The target is a bacterial DUF1508 domain-containing protein.

Target sequence: MFNFQFFLISKPIISIMGKFVISTRKNGEVQFNLKAGNGEVILASEGYSAKTSALNGIESVRKNASDDNRYERKESKNGKFMFNLKASNGQVIGTSELYESASGRDKGIESVKRNAPDATIDDQTA

Starting nanobody, numbered sequentially along the chain: EVQLVESGGGLVQPGRSLTLSCAASGFTFSDRHYGWYRQAPGKQRELVAAIGFAGAIYADSVKGRFTISRDNAKNSIYLQMNSLRPEDTALYYCAAFGDNTDDPDYWGQGTQVTVSS

Predicted starting complex, target first:
Amino acid sequence: MFNFQFFLISKPIISIMGKFVISTRKNGEVQFNLKAGNGEVILASEGYSAKTSALNGIESVRKNASDDNRYERKESKNGKFMFNLKASNGQVIGTSELYESASGRDKGIESVKRNAPDATIDDQTA
Amino acid sequence: EVQLVESGGGLVQPGRSLTLSCAASGFTFSDRHYGWYRQAPGKQRELVAAIGFAGAIYADSVKGRFTISRDNAKNSIYLQMNSLRPEDTALYYCAAFGDNTDDPDYWGQGTQVTVSS
Repeated sequence: MFNFQFFLISKPIISIMGKFVISTRKNGEVQFNLKAGNGEVILASEGYSAKTSALNGIESVRKNASDDNRYERKESKNGKFMFNLKASNGQVIGTSELYESASGRDKGIESVKRNAPDATIDDQTA
Repeated sequence: EVQLVESGGGLVQPGRSLTLSCAASGFTFSDRHYGWYRQAPGKQRELVAAIGFAGAIYADSVKGRFTISRDNAKNSIYLQMNSLRPEDTALYYCAAFGDNTDDPDYWGQGTQVTVSS
């Protein structure tokens, strides 16, 4: 028996996808933030002089995010926790927020791994 | 030898549409990001659109009117240009980005688009 409700249910299954949000800083530099499906910023780029640099950074995050060896786990001066995601050449391509615990930081890393491969670009530059 | 060959330019009336194509050869097409740039007489070359794996970016002046796409099976990049305006008149270049640079490594010869009554 073909279930018409199955089509309706499967059709509106909303996968809240992560996004690479590109925006312009007040100083005119372009940056991206990786947002999880709940809207939380889980990785932030440096400022770039051009949008193409932001695109290249986004693609580097996608390429590197699944490799645990690319994450540099750090403690800040105030005893908080953070991480950097690095490209294969050692360049930092994104930086986390500060976390109150190593466990929270490690959950942030898992969130980047989960969200980055399928995240799409949301270009909010003017 | 790396080659990028644009086609599809021409003379069109304002409000009409054009599709530009770029055929790429001489490298592994699917490993790169691509862009369209344009240069009007007396102006600097400017980004129109670029495409990577996560999606595309656009110049503010073309958002909502132009769409960049790629077809890995045909080693081709496209620019769909809708609602053309006289200020879109320019020589349009296809470009390929390298792995380690923010600027394109390779450029096509360009295809002219002229939007005029």

All structures and binding effects described here are computed predictions, not experimental measurements.

The first trial makes the edit A54L in the binder's CDR2, and the predicted outcome is improved binding. Alanine rests against target I121, whereas leucine reaches target R62 and D118 and keeps the backbone-to-backbone hydrogen bond with I121. The larger side chain probably buries enough surface to offset a lost backbone hydrogen bond to target E59 and reduced contact at binder D102. The A54L variant becomes the reference.

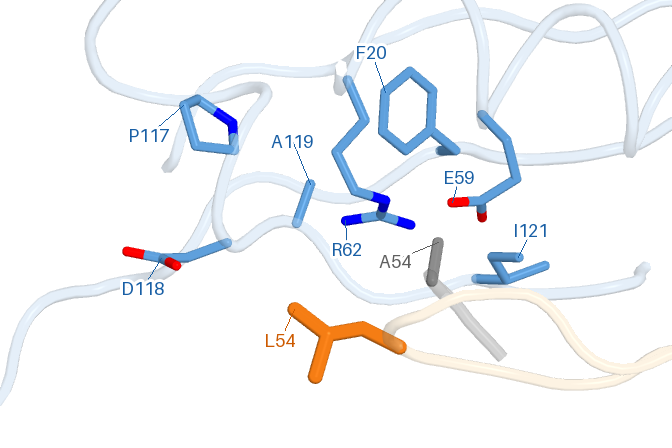
A54L near target F20, E59, R62, D118 and I121, with the old side chain gray, the new one orange and target residues blue. These views use one predicted model apiece and draw its polar contacts as dashes; the text goes by what most predictions agree on, which may be fewer bonds.

Under the D102Y variant, interaction with the target is predicted to be essentially unaffected. In CDR3, the aspartate's hydrogen bond to target S53 gives way to a tyrosine that lies against target Y48 and S53 and hydrogen-bonds to E46. Binder D99 also gains hydrogen bonds to target S60 and S88. The added contacts bring no evident benefit, and the reference is unchanged.

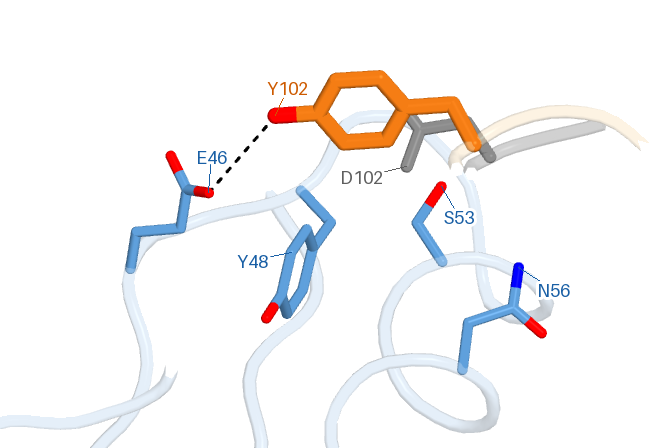
D102Y with target E46, Y48, S53 and N56.

N100D in the binder is expected to lower affinity. This CDR3 asparagine only grazes target S60 and S88, while aspartate hydrogen-bonds to both. Binder D102 meanwhile trades its bond to target S53 for a backbone bond to N56. The contacts alone do not explain the decline, although taking a charged group out of water may be costly. N100 is retained.

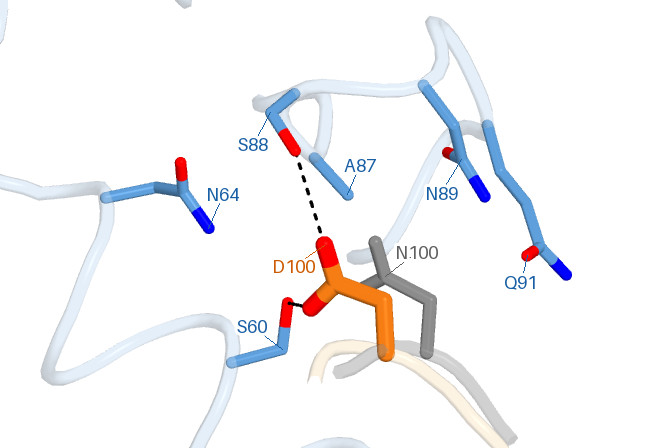
N100D with target S60, N64, S88 and N89.

With G55A, the binder likely ranks below the reference. The CDR2 glycine sits at the edge of contact with target I121, but the alanine variant docks differently, touching target E97 and bonding to it through the backbone. Because the whole pose changes, the loss is hard to assign to any one contact. The edit is dropped.

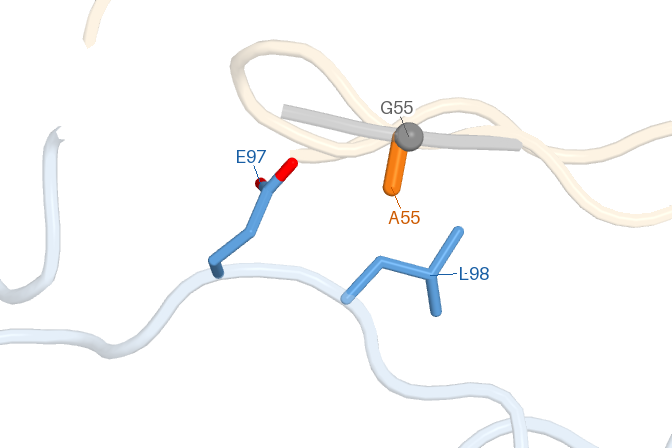
G55A with target E97 and L98, the previous binder superimposed on the new pose.

The modelled effect of D102S on binding, judged against the reference, is neutral. Serine gives up the hydrogen bond to target S53 but stays against that residue, and its backbone bonds to target T52. The exchange appears roughly even, and D102 stays.

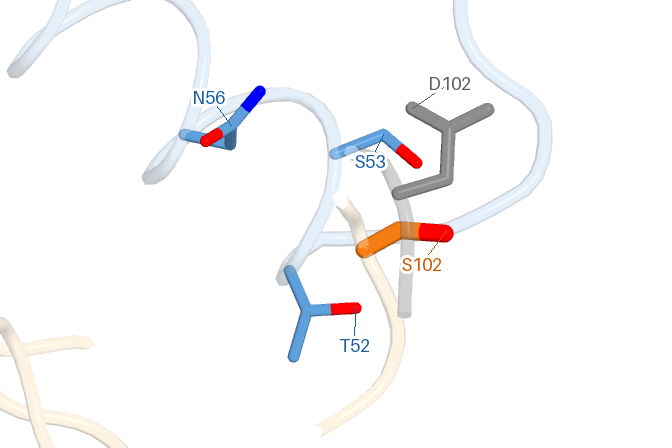
D102S with target T52, S53 and N56.

Predicted affinity after F97R stands far below that of the reference. The CDR3 phenylalanine rests on T52 in the target's helix, and with arginine no reliable complex emerges. A flexible, charged side chain is probably a poor substitute for a ring covering the threonine. F97 is kept.

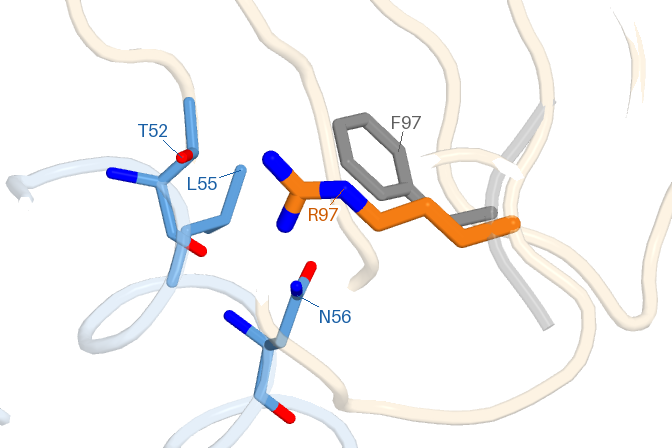
F97R superimposed on the reference pose, with target T52, L55 and N56.

The next trial makes the edit D99Q, and the computed outcome is a decline in binding. Binder D99 forms a salt bridge with target K63, whereas neutral glutamine finds no lasting partner. The lost charge pair is the likely cause, and new packing between binder D102 and target S53 does not make up for it. The edit is discarded.

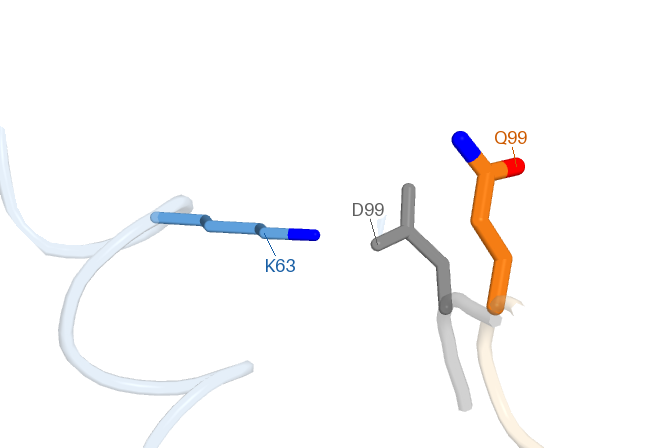
D99Q with target K63.

Under the D31V variant, interaction with the target is predicted to be strongly disfavoured. The CDR1 aspartate makes only marginal contact with target K63, yet the valine variant cannot be placed on the target with confidence. Attraction to the lysine may matter, but so slight a contact does not account for so large a loss. D31 remains.

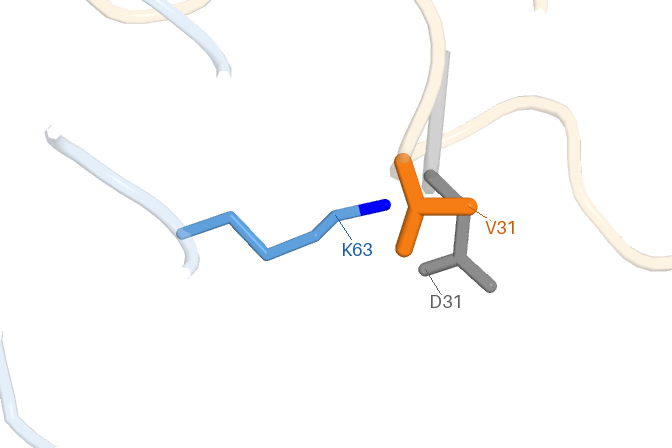
D31V superimposed on the reference pose, with target K63.

H33I in the binder's CDR1 is expected to raise affinity. Histidine lies against target L55, N56 and E59 and hydrogen-bonds to N56, while isoleucine keeps only the packing with L55 and N56. An aliphatic side chain may suit the target's leucine better than a polar ring does. The backbone of binder L54 also switches its hydrogen bond from target I121 to E59. H33I/A54L becomes the reference.

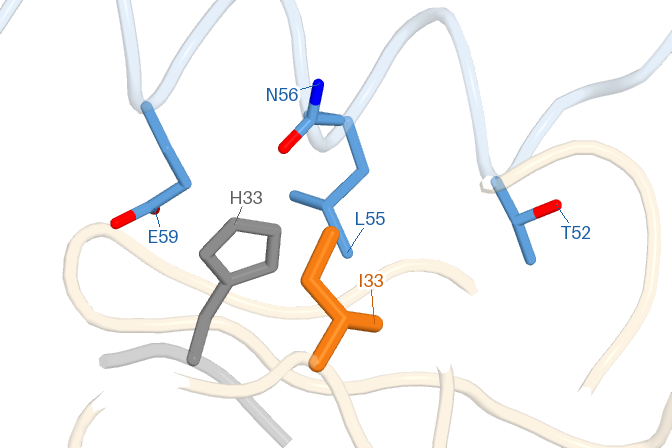
H33I with target T52, L55, N56 and E59.

With F97S, the binder likely ranks far below the reference. Serine loses the packing against target T52 and makes no stable contact in its place. Since both a small polar residue and a long charged one fare badly here, the position appears to need nonpolar bulk. F97 is again kept.

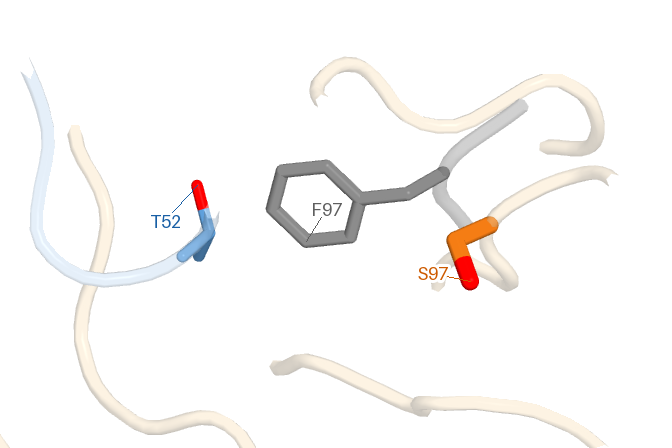
F97S with target T52.

The predicted effect of F53Y on binding is neutral. Either residue at this CDR2 position leans on target R62 and bonds to target E59 through the backbone, so the added hydroxyl seems to contribute little. Binder D102 gains a backbone hydrogen bond to target T52 without apparent benefit, and the reference stands.

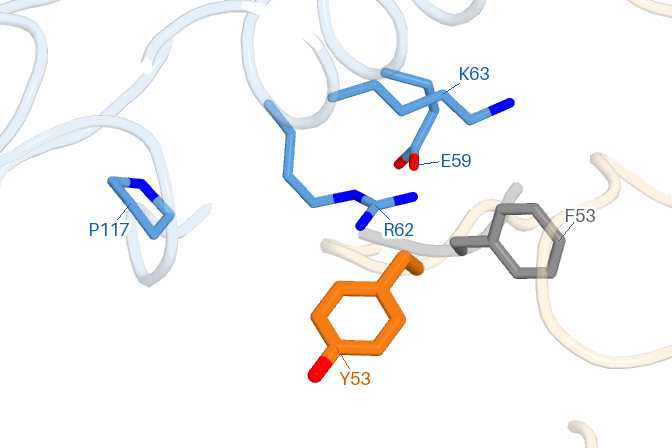
F53Y with target E59, R62, K63 and P117.

Computed affinity after G52W falls far below that of the reference. The CDR2 glycine lightly brushes target L55 and E59, and the tryptophan variant has no well-defined binding mode. There is probably no room for an indole ring so close to the target's helix. G52 is retained.

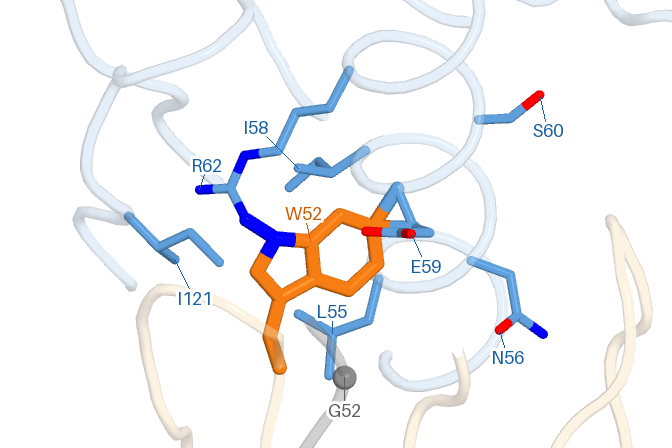
G52W with target L55, N56, I58, E59 and R62.

The binder next receives I57D, and the predicted outcome is a steep decline in binding. This CDR2 isoleucine nestles against target K51, T52 and L55, whereas aspartate yields no dependable pose. The edit likely removes hydrophobic packing and sets a charge against the nonpolar parts of those side chains. It is not carried forward.

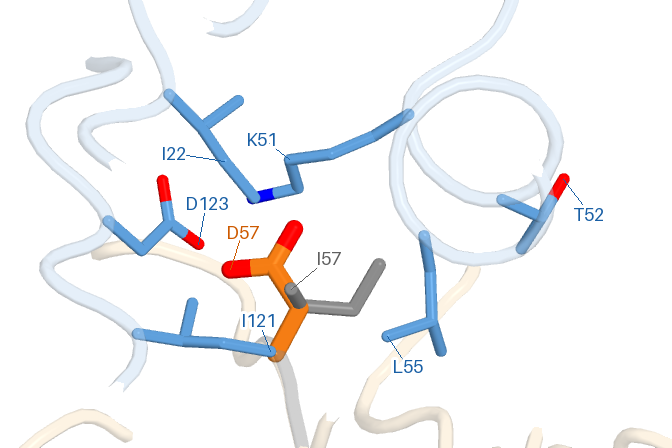
I57D superimposed on the reference pose, with target K51, T52, L55 and D123.

Under the L54I variant, modelled interaction with the target is about the same. Leucine in the current reference contacts target F20, R62 and I121. Isoleucine holds on to only R62, along with the backbone hydrogen bond to target E59. Both reach R62 where alanine does not, which suggests that size matters more than branching. L54 stays.

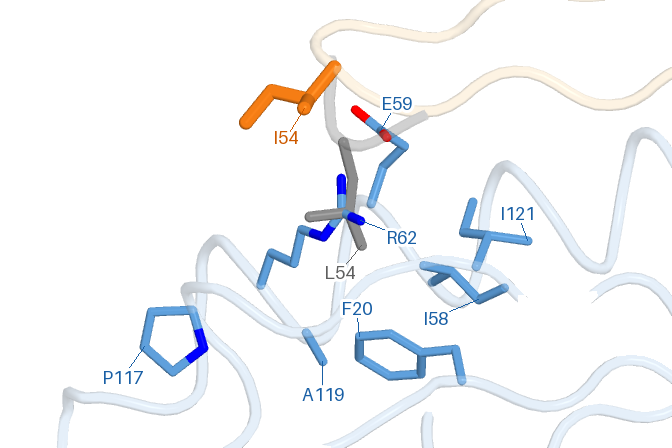
L54I with target F20, E59, R62 and I121.

D102N in the binder is expected to leave affinity intact. Aspartate now hydrogen-bonds to target S49 and S53 and touches A50, while asparagine simply rests against S53. With tyrosine and serine also neutral, neither the charge nor these particular bonds appear essential. The reference keeps D102.

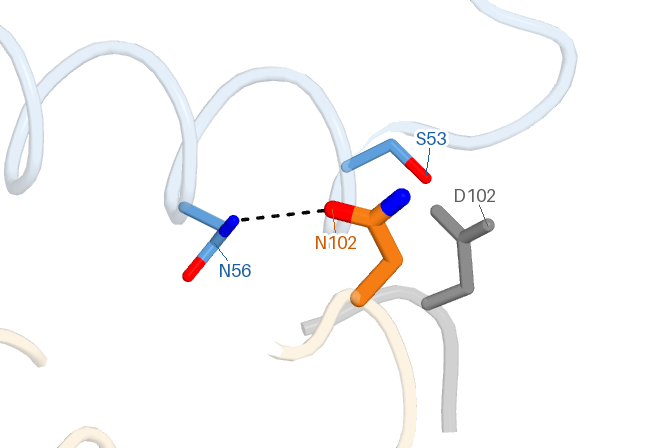
D102N with target S53 and N56, the previous binder superimposed on the new pose.

With G55L, the binder likely ranks above the reference. Glycine only skims target L55, E59 and I121, whereas the new leucine packs against target R62 and I121 and bonds to E59 through its backbone. Given the decline with alanine, replacing glycine is apparently not enough, and the side chain may need the length to reach this patch. The alanine trial precedes H33I, however, so the comparison is indirect. H33I/A54L/G55L becomes the reference.

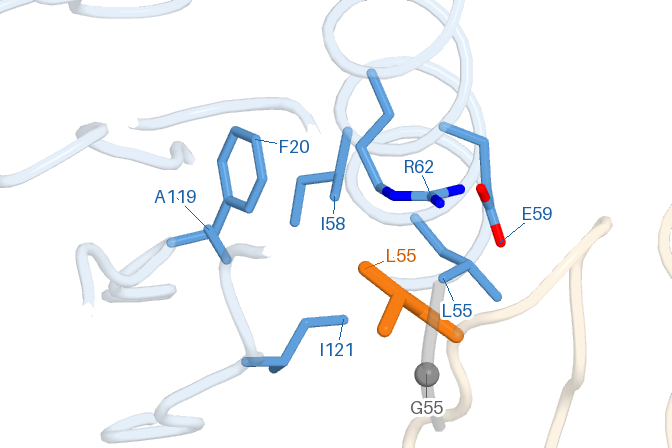
G55L with target F20, L55, E59, R62 and I121.

The predicted effect of A50L on binding, judged against the reference, is a large reduction. This CDR2 alanine is just within reach of target T52 and L55, and the leucine variant settles into no convincing pose. As at binder position 52, extra bulk probably crowds the target's helix. A50 is kept.

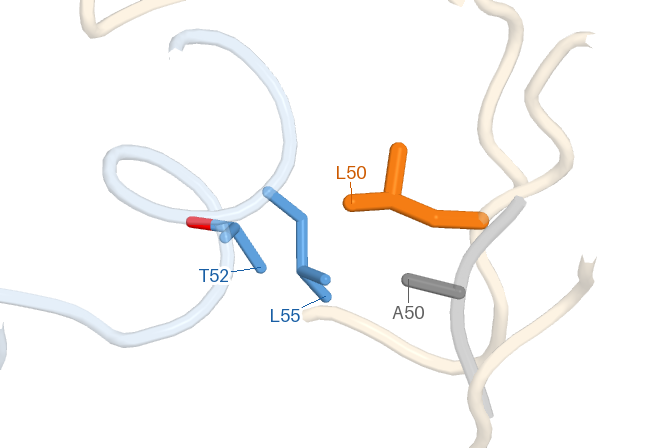
A50L with target T52 and L55.

The best design of the series is H33I/A54L/G55L. It ranks far above the starting nanobody in predicted binding, and its interface is modelled with confidence.

Final sequence: EVQLVESGGGLVQPGRSLTLSCAASGFTFSDRIYGWYRQAPGKQRELVAAIGFLLAIYADSVKGRFTISRDNAKNSIYLQMNSLRPEDTALYYCAAFGDNTDDPDYWGQGTQVTVSS

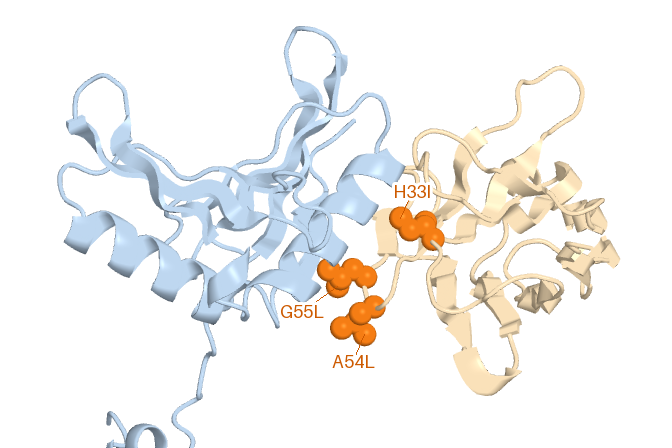
The whole final complex, with the target pale blue, the binder pale orange and the side chains that differ from the start as orange spheres.

The predictions favour a binder that covers the target's helix from K51 to R62 with nonpolar side chains. Binder I33, I57 and F97 together cover target K51, T52, L55 and N56. Leucine or isoleucine at binder position 54 and leucine at 55 extend the packing to target R62 and I121, while the backbone of binder residues 53 to 55 hydrogen-bonds to target E59. Among the binder's polar residues, the predictions favour keeping N100 and the aspartates at 31 and 99, which both lie near target K63. Position 102 accepts aspartate, asparagine, serine or tyrosine, and position 53 either phenylalanine or tyrosine. The changes to avoid in the binder are added bulk at A50 or G52, charged or small polar replacements for I57 or F97, alanine at 55, loss of the acid at 31 or 99, and a new acid at 100.